# Designing a minibinder for rubredoxin

The target is rubredoxin from Methanomicrobiales: MMKRVVSTTTKKEGIWRCDPCRWYYYPDKGDPTQNIPPGTSFEDLPSTWRCPICKEPKSAFTFIR

The starting design is an 80-residue minibinder: SRLRRVVAGLRRLLDRYREAARRDPEARTLYLFLGLMVDYAPRIPEDEMLNDFKTMLRSIRRRFRGAARRMAERALEVLR

A model of the two together, with the target as the first chain:
């Protein structure tokens, strides 16, 4: 019987938007202001990471594409 | 076109504030985001994305000071 390969958290690689201020996180650029290197997916951002504009947590972001 | 005008105006702002961005963390933050807008504008030139950029720039103008605030004000004029 083949094991089901399950990711209960499917990685959404791509652009995320801060809902309050509408700033966009671009993974291919990262966030140099908080030492996030280019190529870092949003889901891999530290839980302490905040929007560099309005300081909202990751939970305030919406996946765009 | 509007897209061409916006890109040209943002590129001029990047040139104008490059040195300030080297010295000022808030100006550097906006400098990086203006560069992203230039990079992505030709690919996703939707009215919704442009309105999001304006909203973000207004937040920067409200929260940042000095060169970054002035950059945000000028970028908003470019996006009109």
């Amino acid at each position: 019987m083949m094991k089901r390969v399950v990711s209960t958290t499917t990685k959404k690689e791509g652009i995320w938007r801060c809902d309050p201020c509408r700033w966009y996180y671009y993974p291919d650029k990262g966030d140099p202001t908080q030492n996030i290197p280019p190529g870092t997916s949003f889901e891999d951002l530290p839980s302490t990471w905040r929007c560099p504009i309005c300081k909202e947590p990751k939970s305030a972001f919406t996946f765009i594409r | 076109s509007r897209l061409r005008r916006v890109v040209a105006g943002l590129r001029r702002l990047l040139d104008r504030y490059r040195e300030a961005a080297r010295r000022d963390p808030e100006a550097r933050t906006l400098y990086l985001f203006l560069g992203l807008m230039v990079d992505y504008a030709p690919r996703i030139p939707e009215d919704e994305m442009l309105n999001d950029f304006k909203t973000m720039l207004r937040s920067i103008r409200r929260r940042f000071r000095g060169a970054a605030r002035r950059m945000a004000e000028r970028a908003l004029e470019v996006l009109r």

The binder's second and third helices face a chemically mixed site. The target offers aromatic rings at Trp23, Tyr24 and Tyr26, positive charges at Arg17, Arg22 and Lys29, and a nonpolar loop surface at Pro52 and Ile53.

All structures and binding outcomes here are computed rather than measured. Each variant is made from, and compared with, the best design so far, called the parent.

## Aspartate 52 to proline

What happens when proline replaces binder Asp52, which forms salt bridges with target Arg17 and Arg22 and a hydrogen bond with Tyr24?

The variant ranks far worse, and no reliable complex emerges. Proline removes the negative charge and tends to disrupt helices, so both the charge pairing and the third helix may suffer.

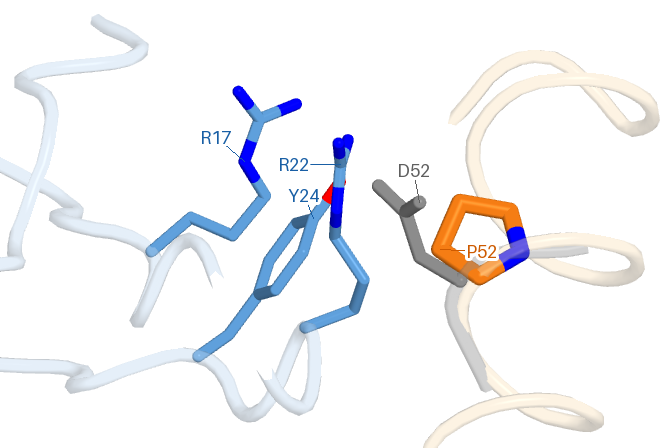
Aspartate 52 to proline is overlaid on the parent's pose, with the old side chain gray, the new one orange and target Arg17, Arg22 and Tyr24 blue. Dashes in these pictures mark polar contacts in a single prediction; the text counts only contacts that most of the models share.

## Glutamate 48 to glutamine and aspartate 52 to isoleucine

Binder Glu48 pairs with target Arg17, and binder Asp52 with both Arg17 and Arg22. What if they become glutamine and isoleucine?

Computed binding goes down sharply, and the binder's placement becomes uncertain. Leaving the arginines without acidic partners is a likely cause, though this variant cannot separate the two changes.

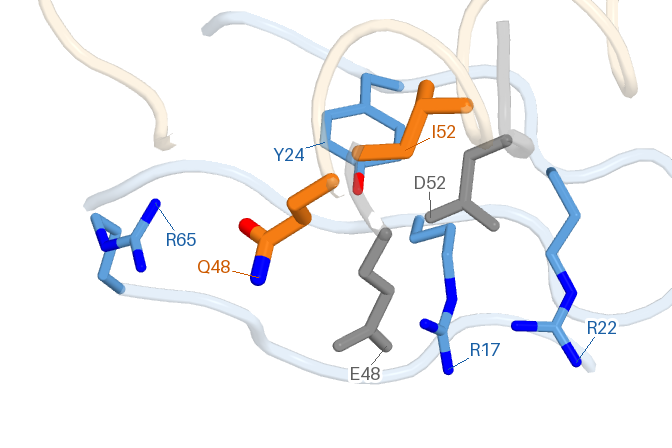
Glutamate 48 to glutamine and aspartate 52 to isoleucine appear on the parent's pose beside target Arg17, Arg22, Tyr24 and Arg65.

## Tyrosine 40 to glycine and arginine 43 to glutamine

On the binder's second helix, Tyr40 rests against target Tyr26 and hydrogen-bonds to Asp28, while Arg43 has no lasting contact. How do glycine and glutamine fare there?

Predicted binding is improved, and this variant becomes the parent. Neither new residue touches the target consistently in this model. Binder Phe64 gains contact with target Ile53, while binder Arg63 loses its hydrogen bond to that residue's backbone. Less bulk or less positive charge may help, but the contacts give no clear explanation and neither change is isolated.

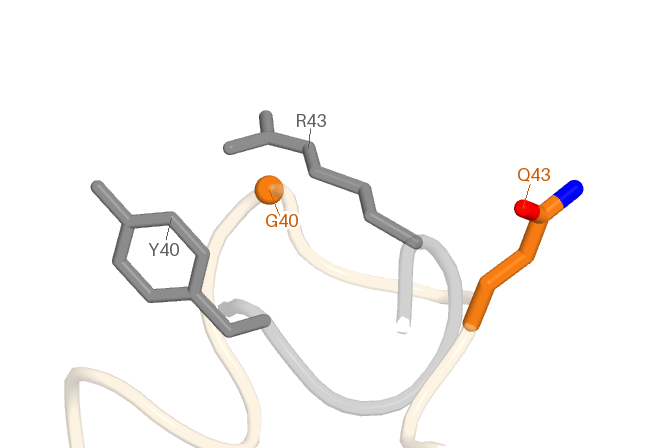
Tyrosine 40 to glycine and arginine 43 to glutamine are shown with no target residue near enough to draw.

## Leucine 36 to isoleucine and aspartate 52 to tyrosine

What follows when isoleucine replaces binder Leu36, which touches target Lys29, and tyrosine replaces binder Asp52, the partner of target Arg17, Arg22 and Tyr24?

The pair ranks far worse, with no dependable bound arrangement. A large neutral ring probably suits the arginines poorly, although the isoleucine may contribute too.

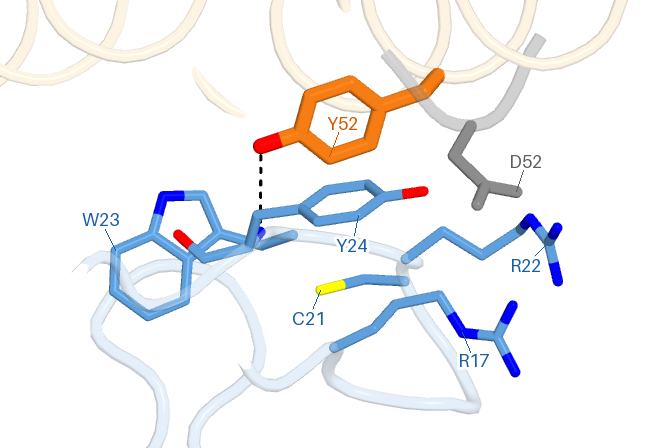
Aspartate 52 to tyrosine is shown among target Arg17, Cys21, Arg22, Trp23 and Tyr24.

## Arginine 63 to methionine

Binder Arg63, at the end of the third helix, lies against target Cys54. What does methionine do here?

Predicted binding is essentially unchanged, so the parent stays. Met63 only grazes target Ile53, suggesting that the arginine's charge and contact add little.

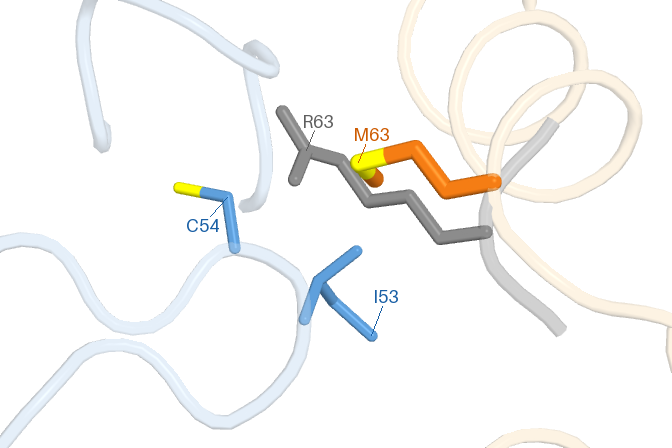
Arginine 63 to methionine appears beside target Ile53 and Cys54.

## Arginine 63 to tryptophan

And if tryptophan replaces the same arginine beside target Cys54?

This variant ranks worse. Trp63 finds no stable contact with the target. Since methionine is tolerated, the large, rigid ring is a likelier cause than the lost charge.

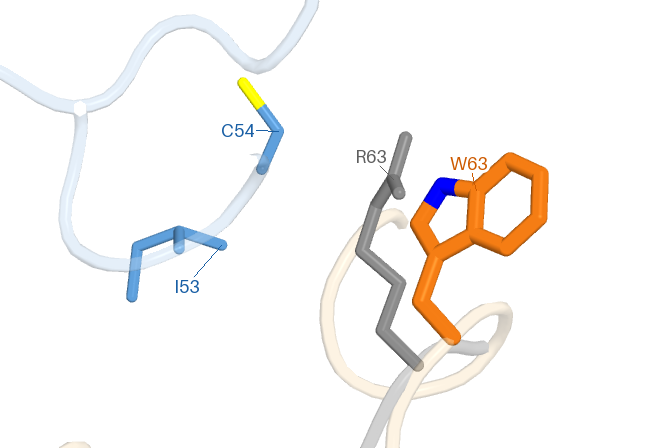
Arginine 63 to tryptophan appears beside target Ile53 and Cys54.

## Glycine 35 to serine and methionine 49 to isoleucine

Binder Gly35 has no regular target partner, while binder Met49 leans on target Tyr24. How do serine and isoleucine compare?

The variant ranks about the same and is not kept. Ser35 stays uninvolved, and Ile49 preserves the Tyr24 contact, apparently an adequate nonpolar substitute. Binder Gln43 also reaches target Ile15, and binder Ile44 reaches target Tyr24 and Arg65, without evident benefit.

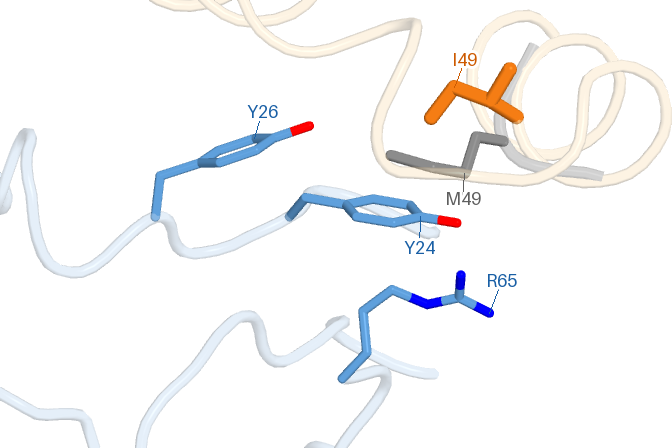
Methionine 49 to isoleucine is shown with target Tyr24, Tyr26 and Arg65.

## Aspartate 52 to isoleucine

What does isoleucine alone do in place of binder Asp52, which engages target Arg17, Arg22 and Tyr24?

Predicted binding is greatly reduced, and the binder cannot be placed with confidence. This change is thus enough for a large loss even with binder Glu48 intact, probably because it puts hydrocarbon where the target's groups need polar partners.

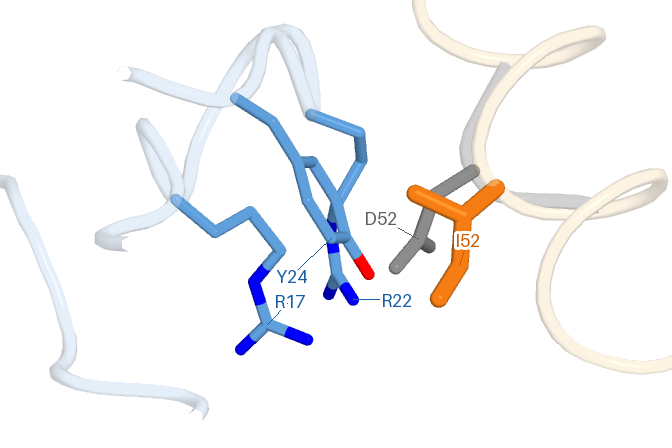
Aspartate 52 to isoleucine is overlaid on the parent's pose near target Arg17, Arg22 and Tyr24.

## Phenylalanine 33 to alanine

Binder Phe33, on the second helix, presses against target Trp23, Pro52 and Ile53. What happens when it becomes alanine?

Computed binding goes up by a wide margin, making this the new parent. Ala33 touches the same residues and adds a backbone hydrogen bond to Trp23. Binder Met37 now meets target Trp23 and Tyr24, binder Leu32 shifts from target Pro32 to Thr33, and binder Leu36 leaves target Lys29. The smaller side chain probably lets the helix settle closer.

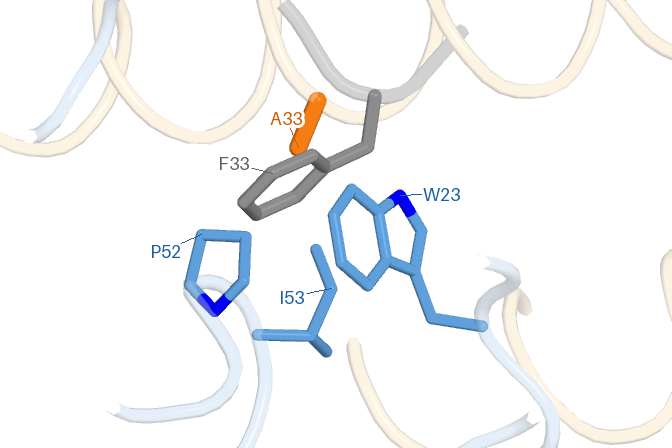
Phenylalanine 33 to alanine is shown against target Trp23, Pro52 and Ile53.

## Leucine 36 to arginine and arginine 63 to tryptophan

Binder Leu36 now touches target Pro32, and binder Arg63 touches target Cys54. What comes of arginine at the first position and tryptophan at the second?

The result ranks far worse. Arg36 lies against target Tyr26 and Lys29, Trp63 holds no contact, and binder Ala33 loses its packing and hydrogen bond with target Trp23. The tryptophan is unfavorable alone in an earlier parent, and a long, positive side chain beside Lys29 may add to the cost.

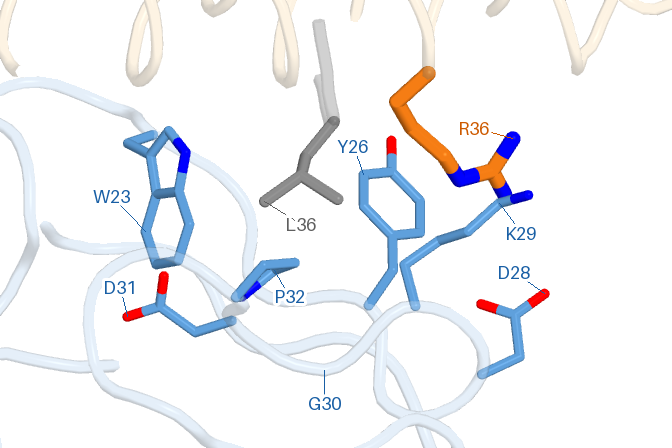
Leucine 36 to arginine is shown with target residues including Trp23, Tyr26, Lys29 and Pro32.

## Methionine 37 to histidine

How does histidine fare in place of binder Met37, which contacts target Trp23 and Tyr24?

Predicted binding is reduced. His37 keeps Tyr24 but misses Trp23, and among other shifts, binder Gly40 loses a backbone hydrogen bond to target Tyr26. Flexible, nonpolar methionine seems to fit these aromatic residues better than a polar ring does.

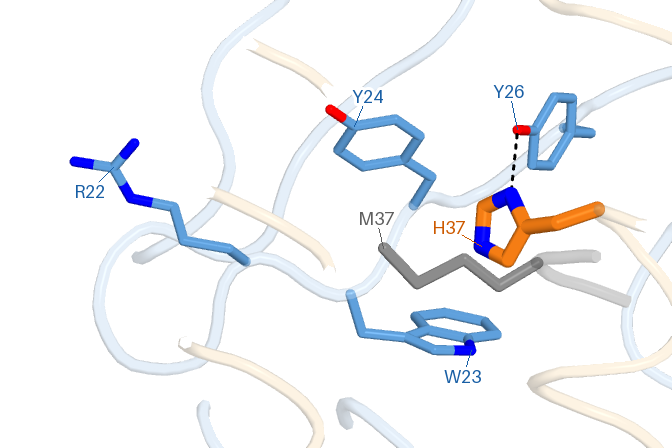
Methionine 37 to histidine appears with target Arg22, Trp23, Tyr24 and Tyr26.

## Leucine 36 to threonine and methionine 37 to isoleucine

Binder Leu36 meets target Pro32, and binder Met37 spans target Trp23 and Tyr24. What if they become threonine and isoleucine?

Computed binding goes down. Thr36 touches target Tyr26, Ile37 has no persistent partner, and binder Ala33 loses its hold on Trp23. Both new side chains branch near the backbone, which may unsettle the helix's fit, but their separate effects are unknown.

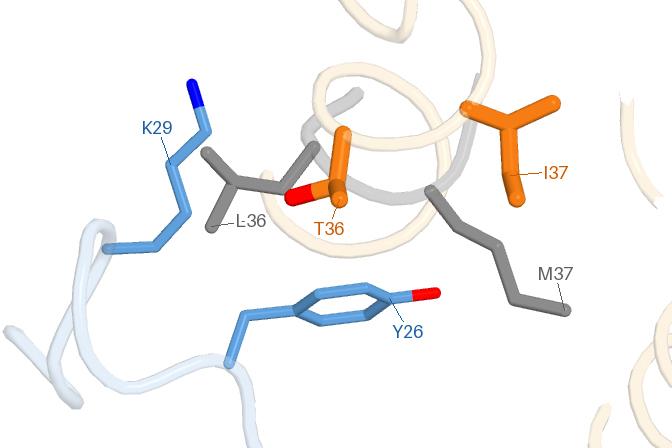
Leucine 36 to threonine and methionine 37 to isoleucine are shown with target Tyr26 and Lys29.

## Aspartate 39 to tyrosine and serine 59 to isoleucine

What is the effect of tyrosine for binder Asp39, which rests on target Lys29, together with isoleucine for binder Ser59, which brushes target Cys21?

Together they rank worse. Ile59 sits more firmly on Cys21, but Tyr39 hardly reaches Lys29, and binder Ala33 and Leu36 lose target Pro52 and Pro32, respectively. Removing a negative charge near the lysine may matter, though either change could be responsible.

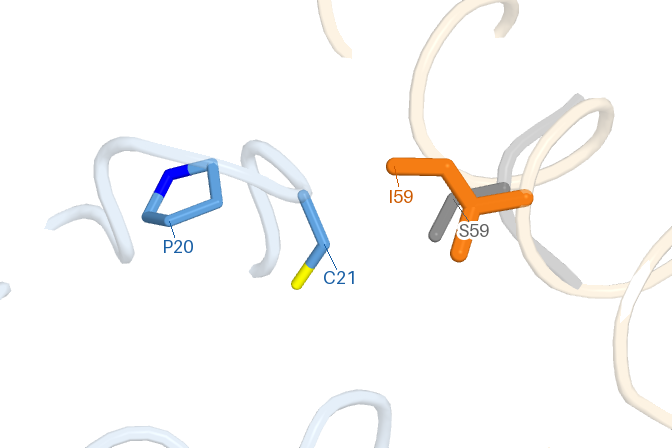
Serine 59 to isoleucine appears beside target Pro20 and Cys21.

## Aspartate 39 to tyrosine and methionine 49 to leucine

What if tyrosine again replaces binder Asp39 beside target Lys29, while leucine replaces binder Met49 on target Tyr24?

This combination reduces predicted binding. Leu49 retains Tyr24, whereas Tyr39 makes no sustained contact. Suspicion falls on the tyrosine, shared with the previous variant, although it is never tested alone.

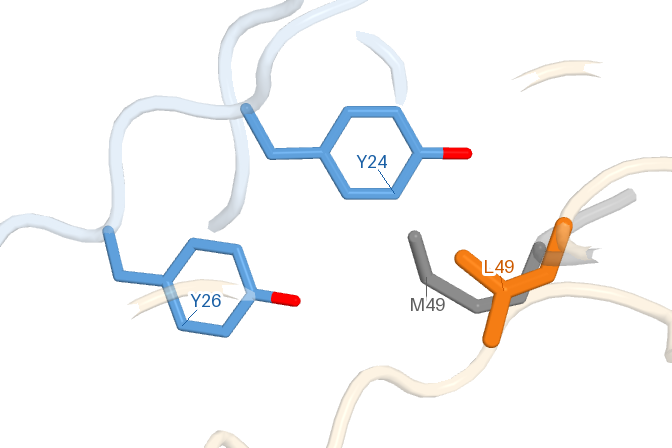
Methionine 49 to leucine appears beside target Tyr24 and Tyr26.

## Glycine 40 to arginine and aspartate 52 to serine

Binder Gly40 makes a backbone hydrogen bond to target Tyr26, and binder Asp52 engages target Arg17, Arg22 and Tyr24. How do arginine and serine perform in their places?

The variant ranks worse. Arg40 touches target Tyr26 and forms a salt bridge with Asp28, but also lies against positively charged Lys29. Ser52 hydrogen-bonds to target Arg22 and Tyr24 without the former salt bridges. Charge repulsion, lost charge pairing or both could explain the decline.

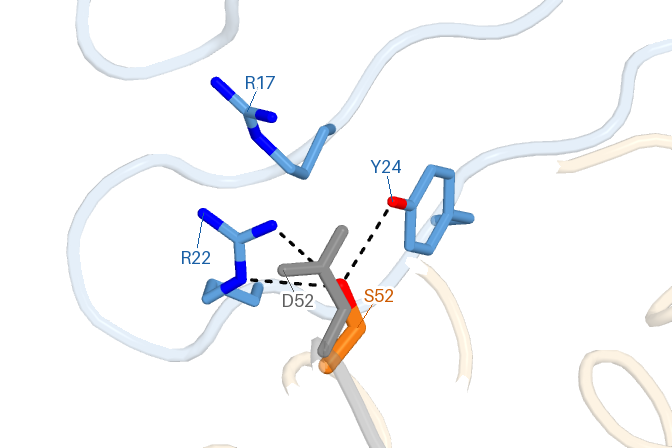
Aspartate 52 to serine is shown with target Arg17, Arg22 and Tyr24.

## Threonine 29 to tyrosine

Binder Thr29, on the second helix, touches target Thr33 and Pro52. What does a tyrosine do there?

Computed binding goes down. Tyr29 keeps both contacts and adds a hydrogen bond to target Lys55, but binder Ala33 loses its packing with target Trp23 and Ile53. The larger ring may prop the helix away from that surface.

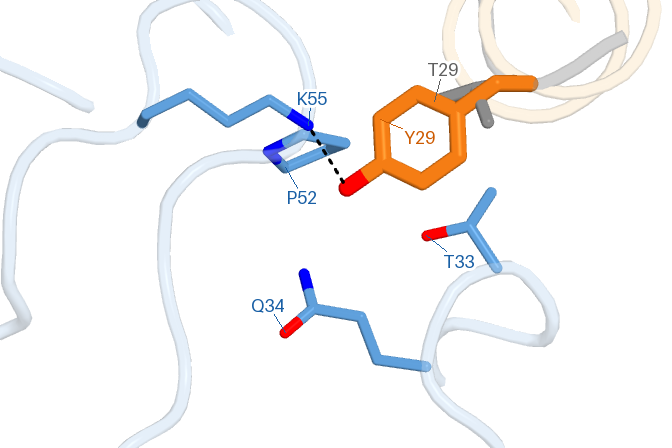
Threonine 29 to tyrosine is shown among target Thr33, Gln34, Pro52 and Lys55.

## Isoleucine 60 to alanine

What happens when alanine replaces binder Ile60, which meets target Ile53 from the third helix?

This variant ranks better and becomes the parent. Ala60 only skims Ile53, while binder Leu32 and Leu36 regain target Pro32 and Lys29, respectively. Contacts with target Ile15 and Arg65 are lost. Less bulk beside Ile53 may allow a more comfortable fit, though the contacts do not settle this.

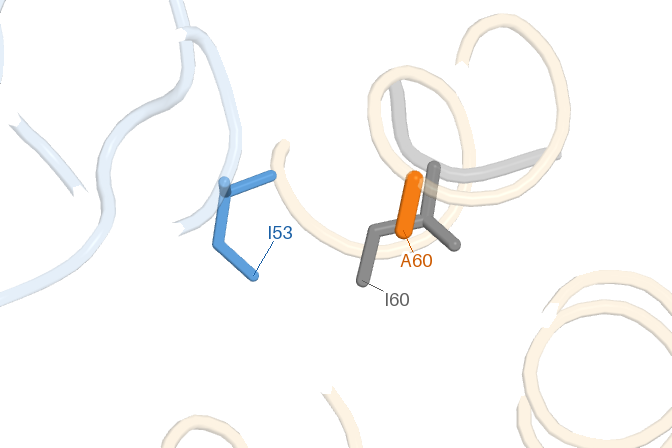
Isoleucine 60 to alanine appears beside target Ile53.

## Proline 45 to aspartate

Binder Pro45, in the loop between the two contacting helices, just reaches target Arg65. How does aspartate compare?

Predicted binding is about unchanged, and the proline stays. Asp45 forms no lasting pair with Arg65, perhaps because both remain exposed to water. Binder Gln43 gains a backbone hydrogen bond to that arginine, and binder Ile44 touches target Ile15, with no net advantage.

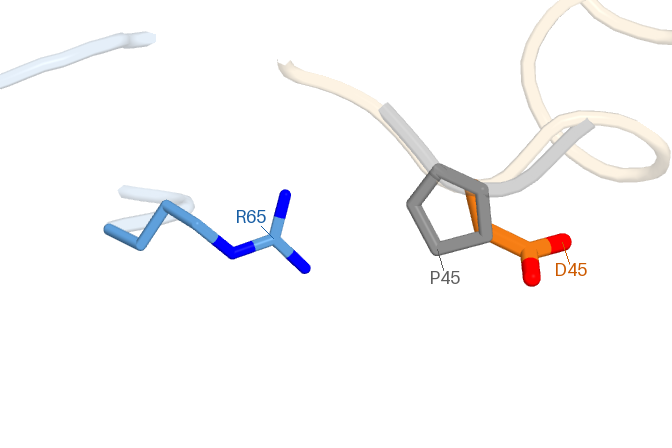
Proline 45 to aspartate appears near target Arg65.

## Aspartate 52 to serine and threonine 55 to aspartate

Binder Asp52 engages target Arg17, Arg22 and Tyr24, while binder Thr55, a helical turn away, touches target Cys21 and Arg22. What if they become serine and aspartate?

The variant ranks about level with the parent and is not carried forward. Ser52 hydrogen-bonds to target Arg22 and Tyr24, Asp55 takes over the salt bridge with Arg22, and binder Glu48 adds a hydrogen bond to Tyr24. The relocated charge plausibly compensates for the one removed.

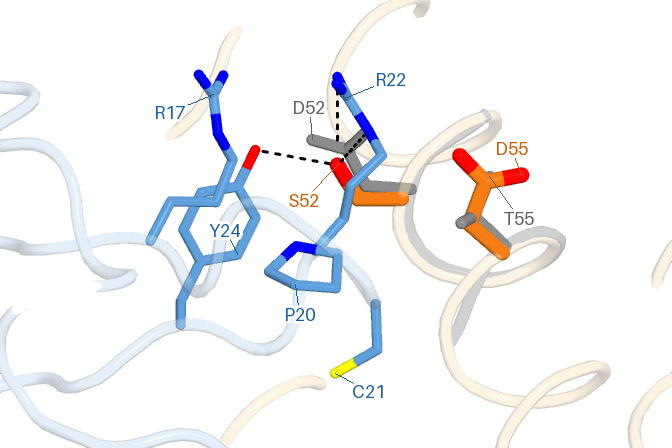
Aspartate 52 to serine and threonine 55 to aspartate are shown with target Arg17, Cys21, Arg22 and Tyr24.

## What does this target want from a binder?

The best design combines tyrosine 40 to glycine, arginine 43 to glutamine, phenylalanine 33 to alanine and isoleucine 60 to alanine. It ranks far better than the start, and its interface is predicted with confidence.

Its sequence is: SRLRRVVAGLRRLLDRYREAARRDPEARTLYLALGLMVDGAPQIPEDEMLNDFKTMLRSARRRFRGAARRMAERALEVLR

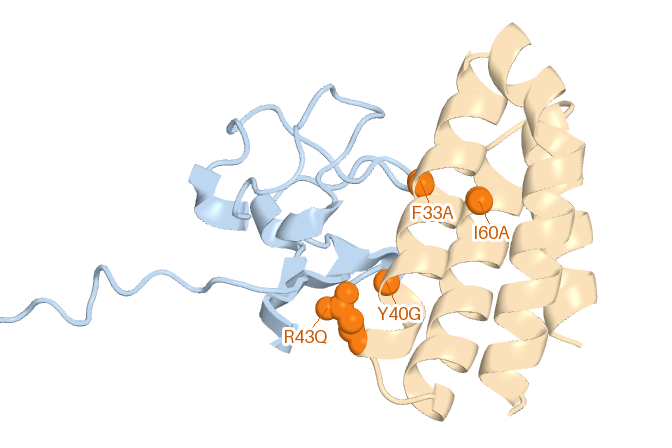
The whole complex shows the target in pale blue and the binder in pale orange, with side chains that differ from the start as orange spheres.

The predictions favor an acidic, hydrogen-bonding patch facing target Arg17, Arg22 and Tyr24, supplied by binder Glu48 and Asp52. Serine at binder position 52 is tolerated alongside aspartate at 55, but every variant with proline, isoleucine or tyrosine at 52 ranks far worse.

They also favor small side chains near target Trp23, Pro52 and Ile53, with alanine at binder positions 33 and 60. Binder Gly40, which comes paired with Gln43, makes a backbone hydrogen bond to target Tyr26. Around these small residues, binder Leu32, Leu36, Met37, Met49 and Met56 provide nonpolar packing, and Met56 adds a backbone hydrogen bond to target Cys21. Binder Asp39 appears worth keeping near target Lys29.

The predictions disfavor large rings at binder positions 29, 33 and 63 and histidine at 37. Paired changes also suggest avoiding tyrosine at 39 and arginine at 36 or 40. Overall, a close fit of the second helix and matched charges on the third appear to matter more than extra contacts at the edges.